User: My target is the halobacterial output domain-containing protein from Halobacteria, possibly just one domain of it: MGPENQEQQLLVEYEIPADESVSMAAVHAVSSLKECEPWELSPLYRTIDPEMLDDLCESQRDGIVKFVYSGFHITVEEGEYLLLRPADHG

My starting design is a 90-residue minibinder: SEEAERAYLKESAERMREYLEEVRAIIENSGLSEEEKRERKEAVDENLRLVDEFLEIAESGSAEEVREAFRELKESVRDLQEYLRRPPQQ

A model of the two together, with the target as the first chain:
Amino acid sequence: MGPENQEQQLLVEYEIPADESVSMAAVHAVSSLKECEPWELSPLYRTIDPEMLDDLCESQRDGIVKFVYSGFHITVEEGEYLLLRPADHG
Amino acid sequence: SEEAERAYLKESAERMREYLEEVRAIIENSGLSEEEKRERKEAVDENLRLVDEFLEIAESGSAEEVREAFRELKESVRDLQEYLRRPPQQ
Repeated sequence: MGPENQEQQLLVEYEIPADESVSMAAVHAVSSLKECEPWELSPLYRTIDPEMLDDLCESQRDGIVKFVYSGFHITVEEGEYLLLRPADHG
Repeated sequence: SEEAERAYLKESAERMREYLEEVRAIIENSGLSEEEKRERKEAVDENLRLVDEFLEIAESGSAEEVREAFRELKESVRDLQEYLRRPPQQ
């Protein structure tokens, strides 16, 4: 994925480590895409309750959970992957 | 100016504290084993202590001391971030 990632439409796949929560994965993935430190983002809890997000994703392992954080649409598939794309900004 | 830089670095450290406290809560609420939670929380708490030490330096230190202390804090929090992103091996 890395060497060929130069399309105009950016869709990034992030595999969630088994020991990492969806909340932590979202913060790490977004900070990586923005090339900034995680503390430079607005805290996740001001956008969505991390406990609620993590509980929902755990209970809906066969489902899809979608939310917006820090300018990205984030889709959680089966609690194992994040798909991130820029939110509509004009 | 040195005054504006000092204020910016103090604000950045306060954001780091907020981030670290959020991370700590996520770890506590996770499904990780008690031993894994303890290990990760210790790493977070070490960094929370470094934030407090930095803020003391920022109150009365020279601009050079404040910059150096902030760089060390930032590196430590980055090391923590990489540690927390470690995927399961197998």

What does the site look like?

Expert: On the target, nonpolar side chains such as M24, P38, W39, L44 and P50 lie among acidic ones, including D19, E20, E37 and E51. The binder meets them mainly with helices 1 and 3. All the structures and outcomes here come from computation, not measurement.

User: Tell me if the binder edit P88N compromises predicted binding.

Expert: It doesn't; it strengthens it in the model, and this variant becomes the baseline. Position 88, in helix 3, only grazes target D19 as either proline or asparagine. Elsewhere, binder N29 gains a hydrogen bond to target D55, so the benefit may be indirect.

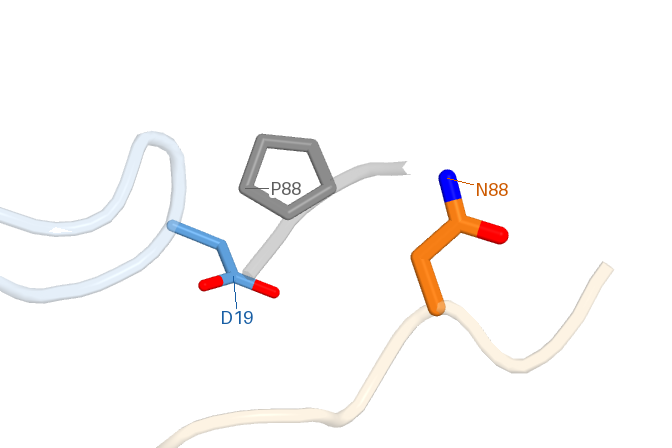
P88N beside target D19, with the old binder laid onto the new pose, the old side chain gray, the new one orange and the target residue blue. Each close-up shows one of several predicted models, with close polar atoms joined by dashes; a bond that most other predictions lack is treated as absent in the text.

User: Would swapping the baseline for the P87N variant improve our hit?

Expert: No, it's a predicted setback. The helix 3 proline brushes target D19, and with asparagine the binder can't be placed reliably. So faint a contact doesn't explain the loss, though the local shape may suit a nonpolar residue.

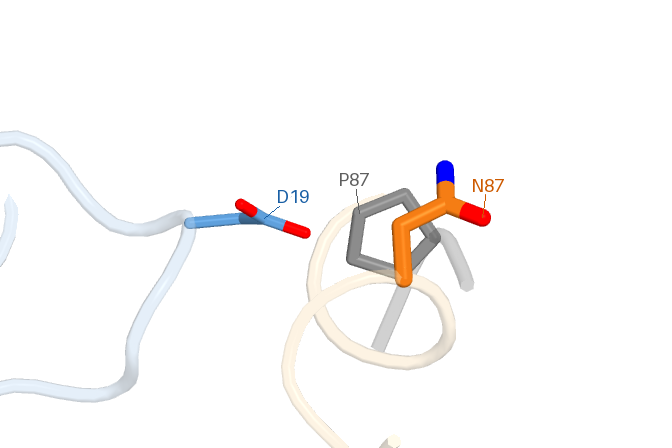
P87N beside target D19.

User: Is R15A a gain-of-affinity edit?

Expert: No, it sharply reduces predicted affinity. Binder R15, in helix 1, lightly touches target W39 and E40, while the alanine variant has no dependable binding geometry. A long, positive side chain may matter near this acidic surface more than its contacts suggest.

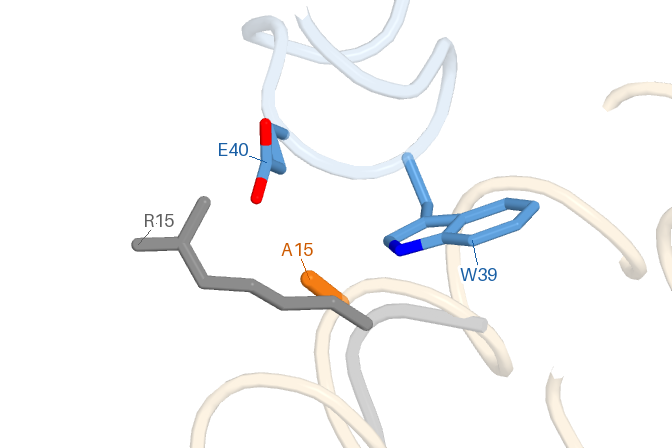
R15A with target W39 and E40.

User: V77M: keep or toss, binding-wise?

Expert: Keep; predicted binding improves greatly, and V77M joins the baseline. Both side chains rest against target W39 from helix 3, while binder K74 loses its contact with that ring. Methionine is longer and more flexible than valine, so it plausibly fits the broad tryptophan face better.

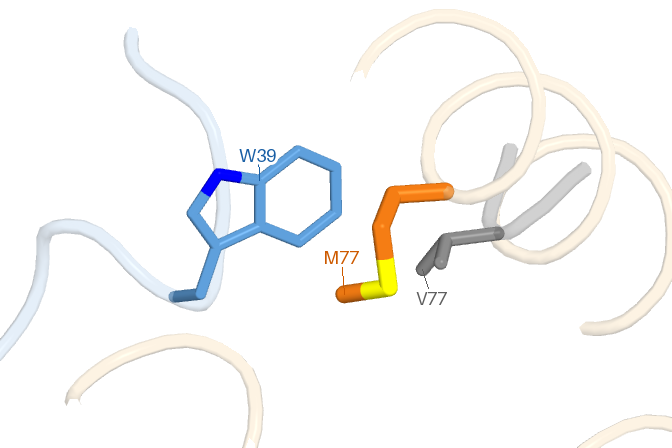
V77M beside target W39.

User: If R15K were the only difference from the baseline, would binding remain the same?

Expert: Yes, it's predicted to stay about the same, so the baseline stands. Lysine retains the light touch on target W39, though not on E40. Given the alanine result, length or positive charge seems more important here than arginine itself.

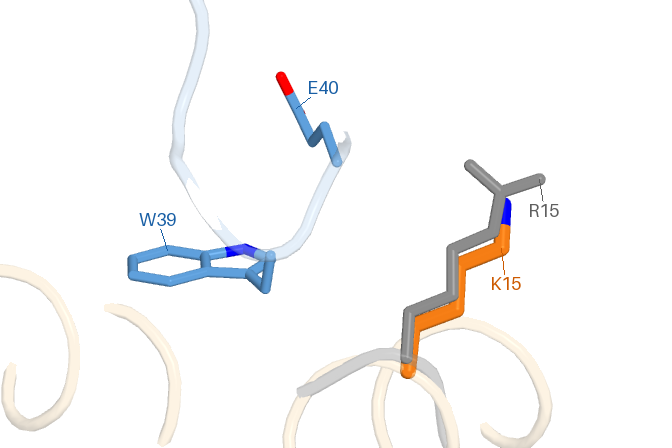
R15K with target W39 and E40.

User: Tell me if M16I compromises binding.

Expert: Yes, modelled binding is compromised, so M16 stays. Either residue lies against target W39 from helix 1, but the variant loses the salt bridge between binder R78 and target E37. That loss need not be the cause: isoleucine branches near the backbone and may simply adapt less well to the ring.

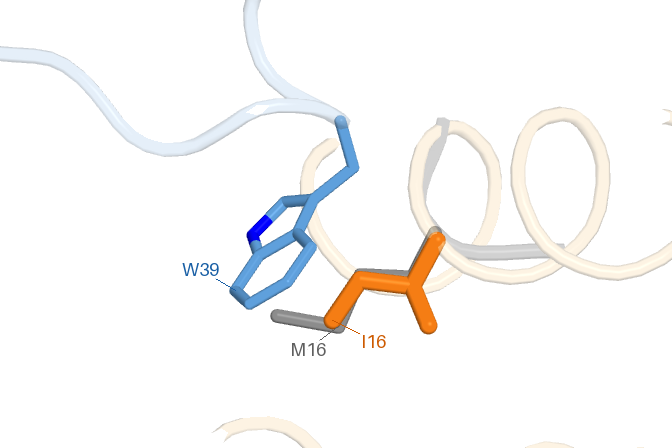
M16I beside target W39.

User: Would trading the baseline for the R78K variant be an improvement?

Expert: No, it's a lateral change in the predictions and isn't carried forward. The helix 3 arginine forms a salt bridge with target E37, whereas lysine only skims E37 and W39. Binder L32 also gains contact with target D19. Either that compensates or the bridge contributes little.

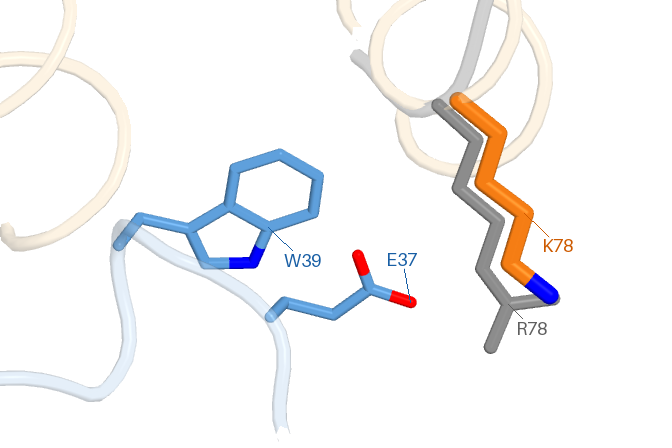
R78K with target E37 and W39.

User: Is E18A+E22S+V23I+R85L a gain-of-affinity combination?

Expert: No, computed affinity falls steeply, and the binder's placement becomes uncertain. In the baseline's helix 1, E18 hydrogen-bonds to target Y45 and forms a salt bridge with target R46. Binder E22 hydrogen-bonds to the backbone of target L44 and Y45, and binder V23 meets target M24. From helix 3, R85 leans on target H28. Shortening both glutamates could remove polar anchors, but no single edit can be blamed.

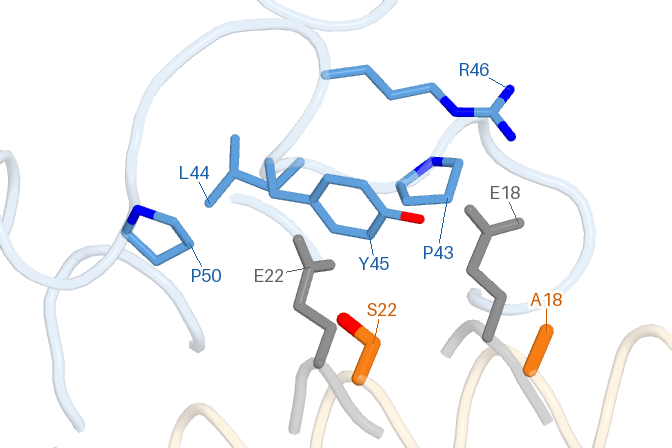
E22S and E18A with target P43, L44, Y45, R46 and P50.

User: L9Q+R15K: keep or toss?

Expert: Keep; predicted binding improves, and both helix 1 edits enter the baseline. Position 9 has no lasting target contact before or after, and K15 again grazes target W39 without E40. Since R15K alone is neutral on the same background, L9Q appears to make the difference, at least alongside lysine. The contacts don't show why.

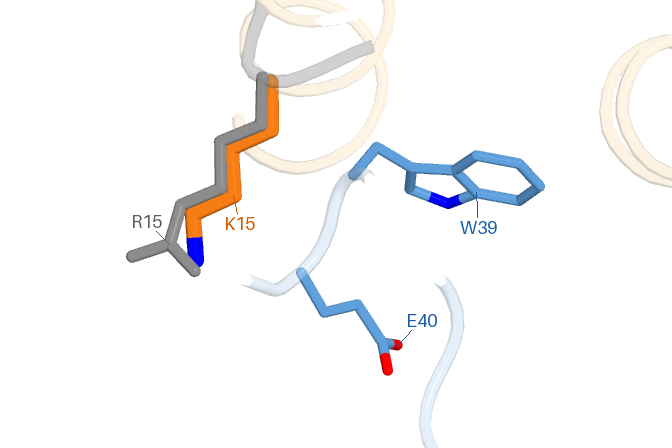
R15K near target W39 and E40.

User: If Y8H+S12T+E21K+P87I were all that differed from the baseline, would binding remain the same?

Expert: No, it's expected to increase, and this becomes the baseline. In helix 1, positions 8 and 21 make no persistent target contact either way, while T12 newly brushes target W39. Binder I87 skims target D19 as proline does.

Elsewhere, binder N88 gains contact with target E20, and binder E36 comes near the like-charged target D19. Binder R40 loses its salt bridge to D19, and binder R85 loses its packing and backbone hydrogen bond with target H28. These mixed changes offer no clear explanation, and the credit belongs to the group.

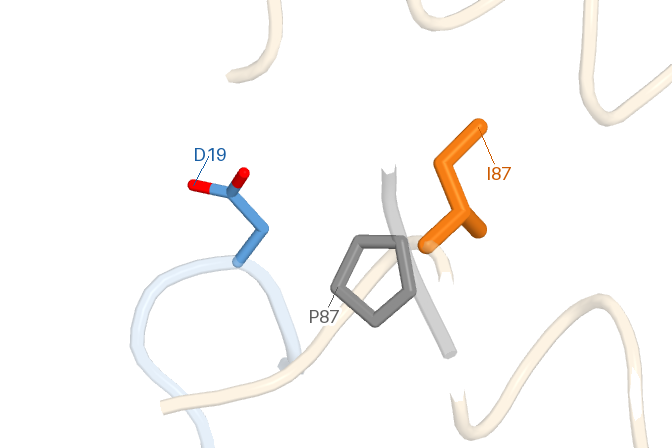
P87I beside target D19.

User: Tell me if I26W compromises binding.

Expert: Yes, severely, according to the prediction. From helix 1, I26 nestles among target S23, M24 and P50. Tryptophan keeps M24 but trades the others for target E20 and S21, hydrogen-bonding to S21. Binder Y19 gains a hydrogen bond to target H28, while binder N88 loses target E20. The ring is probably too bulky for isoleucine's niche, and the new bonds don't appear to compensate.

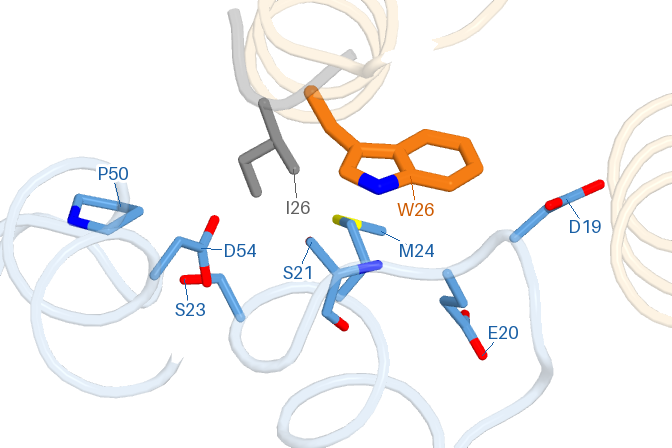
I26W with target D19, E20, S21, S23, M24, P50 and D54.

User: Would swapping the baseline for the N88E variant improve our hit?

Expert: No, it's a large predicted setback. Neutral N88 sits against target D19 and E20. Glutamate still touches E20 but puts a negative charge beside it, making repulsion a likely cause. Binder L32 and E36 also lose their proximity to target D19.

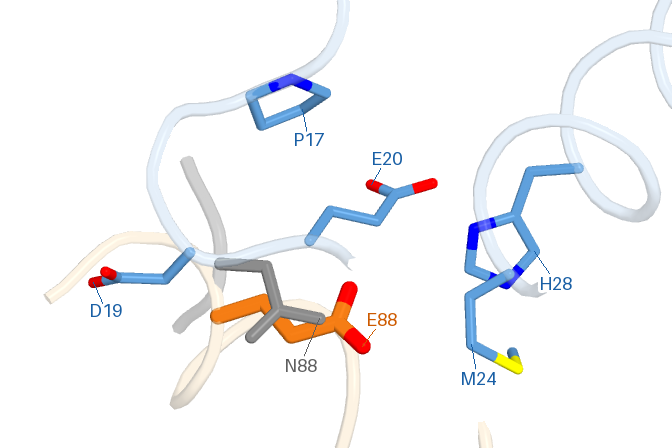
N88E with target P17, D19, E20, M24 and H28.

User: Does E22A+Q90H bring a gain in affinity?

Expert: No, predicted affinity drops heavily, and no trustworthy arrangement of the complex emerges. In the baseline, E22 lies against target P43 and L44 and hydrogen-bonds to the backbone of L44 and Y45. Q90, in the binder's tail, only brushes target A18. Alanine can't make those side-chain hydrogen bonds, so E22A is the likelier culprit, though this variant doesn't isolate it.

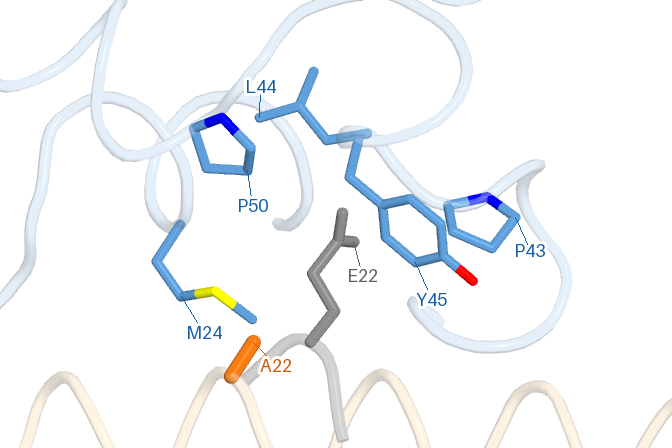
E22A with target M24, P43, L44, Y45 and P50.

User: R78Q: keep or toss, binding-wise?

Expert: Either. Computed binding is essentially unaffected, and the baseline retains arginine. Glutamine replaces the salt bridge to target E37 with a faint touch. With lysine also neutral, the bridge looks dispensable, which makes it a poor explanation for the M16I result.

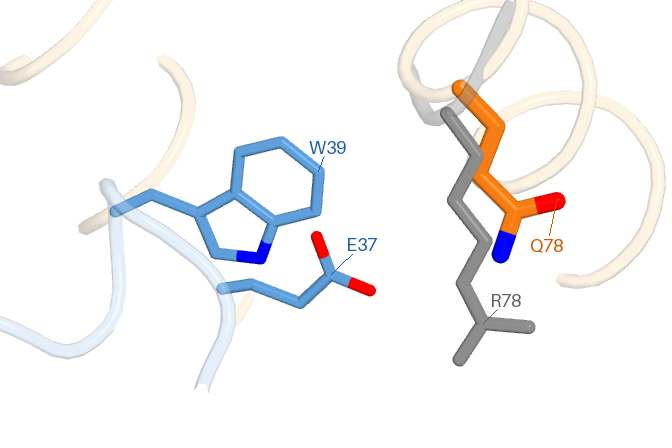
R78Q with target E37 and W39.

User: If K15R+E22R+I26V+N29T were the only difference from the baseline, would binding remain the same?

Expert: No, it would decrease greatly in the model, and the binder shifts position. Binder R22 loses glutamate's backbone hydrogen bonds and meets target M24 instead. Binder V26 holds M24 but not target S23 or P50, and binder T29 lacks asparagine's contact with target E51. Binder R15 rests on target W39 and hydrogen-bonds to the E40 backbone, but sits near the target's positive R46.

Binder Y19 picks up target M24 and H28, while binder L32, E36 and N88 leave target D19 and E20. Charge reversal at 22 and reduced bulk at 26 are plausible causes, but the effects can't be separated.

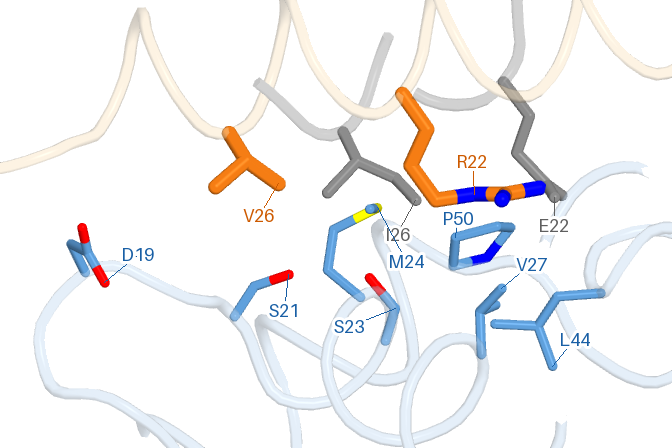
E22R and I26V with target D19, S21, S23, M24, V27, L44 and P50.

User: Tell me if E22M compromises binding.

Expert: Yes, predicted binding weakens. Methionine lies against target L44 and P50, giving up glutamate's contact with P43 and its hydrogen bonds to the L44 and Y45 backbone. This single edit suggests that nonpolar contact can't fully replace a carboxylate accepting bonds from backbone NH groups. The variants carrying serine, alanine or arginine here fit that reading.

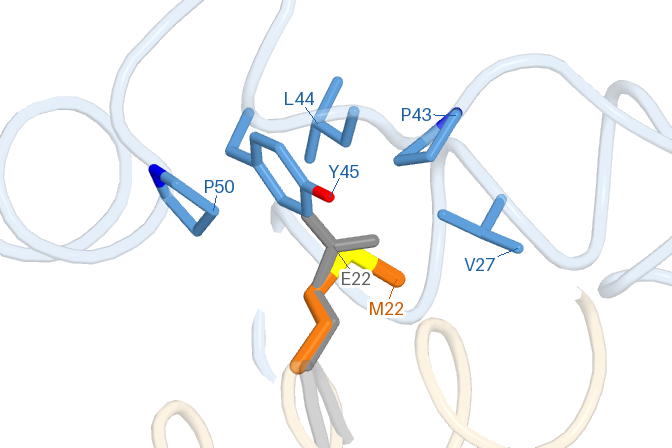
E22M with target V27, P43, L44, Y45 and P50.

User: Would replacing the baseline with the I26S variant improve our hit?

Expert: No, the prediction is a major setback. Serine hydrogen-bonds to target S21 and still touches M24, but loses S23 and P50. Binder K15 settles against target W39, binder Y19 gains target M24 and a hydrogen bond to H28, and binder N88 loses target E20. Small, polar serine and bulky tryptophan forfeit the same contacts, suggesting that this spot needs a medium-sized hydrophobic side chain.

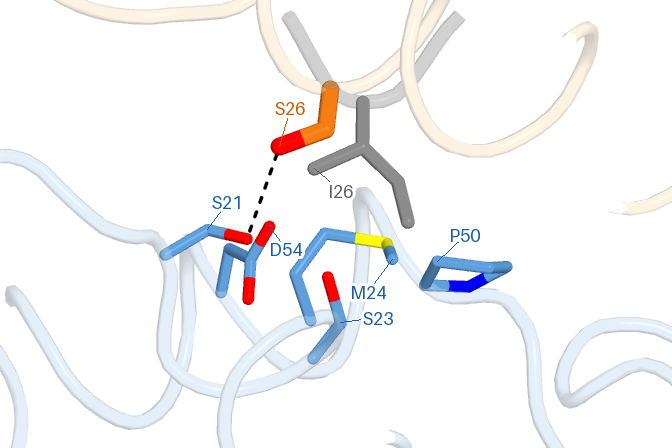
I26S with target S21, S23, M24, P50 and D54.

User: Which design comes out best overall?

Expert: The one carrying Y8H+L9Q+S12T+R15K+E21K+V77M+P87I+P88N. It is predicted to bind far better than the start, with a confidently modelled interface.

Its sequence is: SEEAERAHQKETAEKMREYLKEVRAIIENSGLSEEEKRERKEAVDENLRLVDEFLEIAESGSAEEVREAFRELKESMRDLQEYLRRINQQ

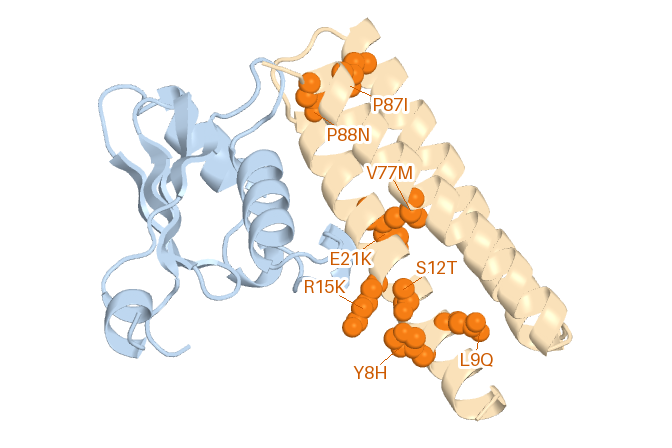
The whole final complex, with the target pale blue, the binder pale orange and side chains that differ from the start as orange spheres.

User: What does this target want from a binder?

Expert: The predictions favor surrounding target W39 with binder M16, Y19, M77 and Q81. At 16 and 77, flexible methionine does better than the branched alternative tried at each. They also favor glutamate at binder 22, to hydrogen-bond with the backbone of target L44 and Y45, and isoleucine at binder 26, to fit among target S23, M24 and P50. Binder V23, N29 and L32 add contacts with target M24, E51 and D19 respectively, though none is tested alone.

Around the binder's edges, the predictions prefer neutral asparagine at 88, a long, positive residue at 15 and possibly a nonpolar one at 87. Position 78 tolerates lysine or glutamine.

They argue against alanine at 15, asparagine at 87, removing the carboxylate at 22, a very large or small polar side chain at 26, and a negative charge at 88 beside the target's acidic D19 and E20.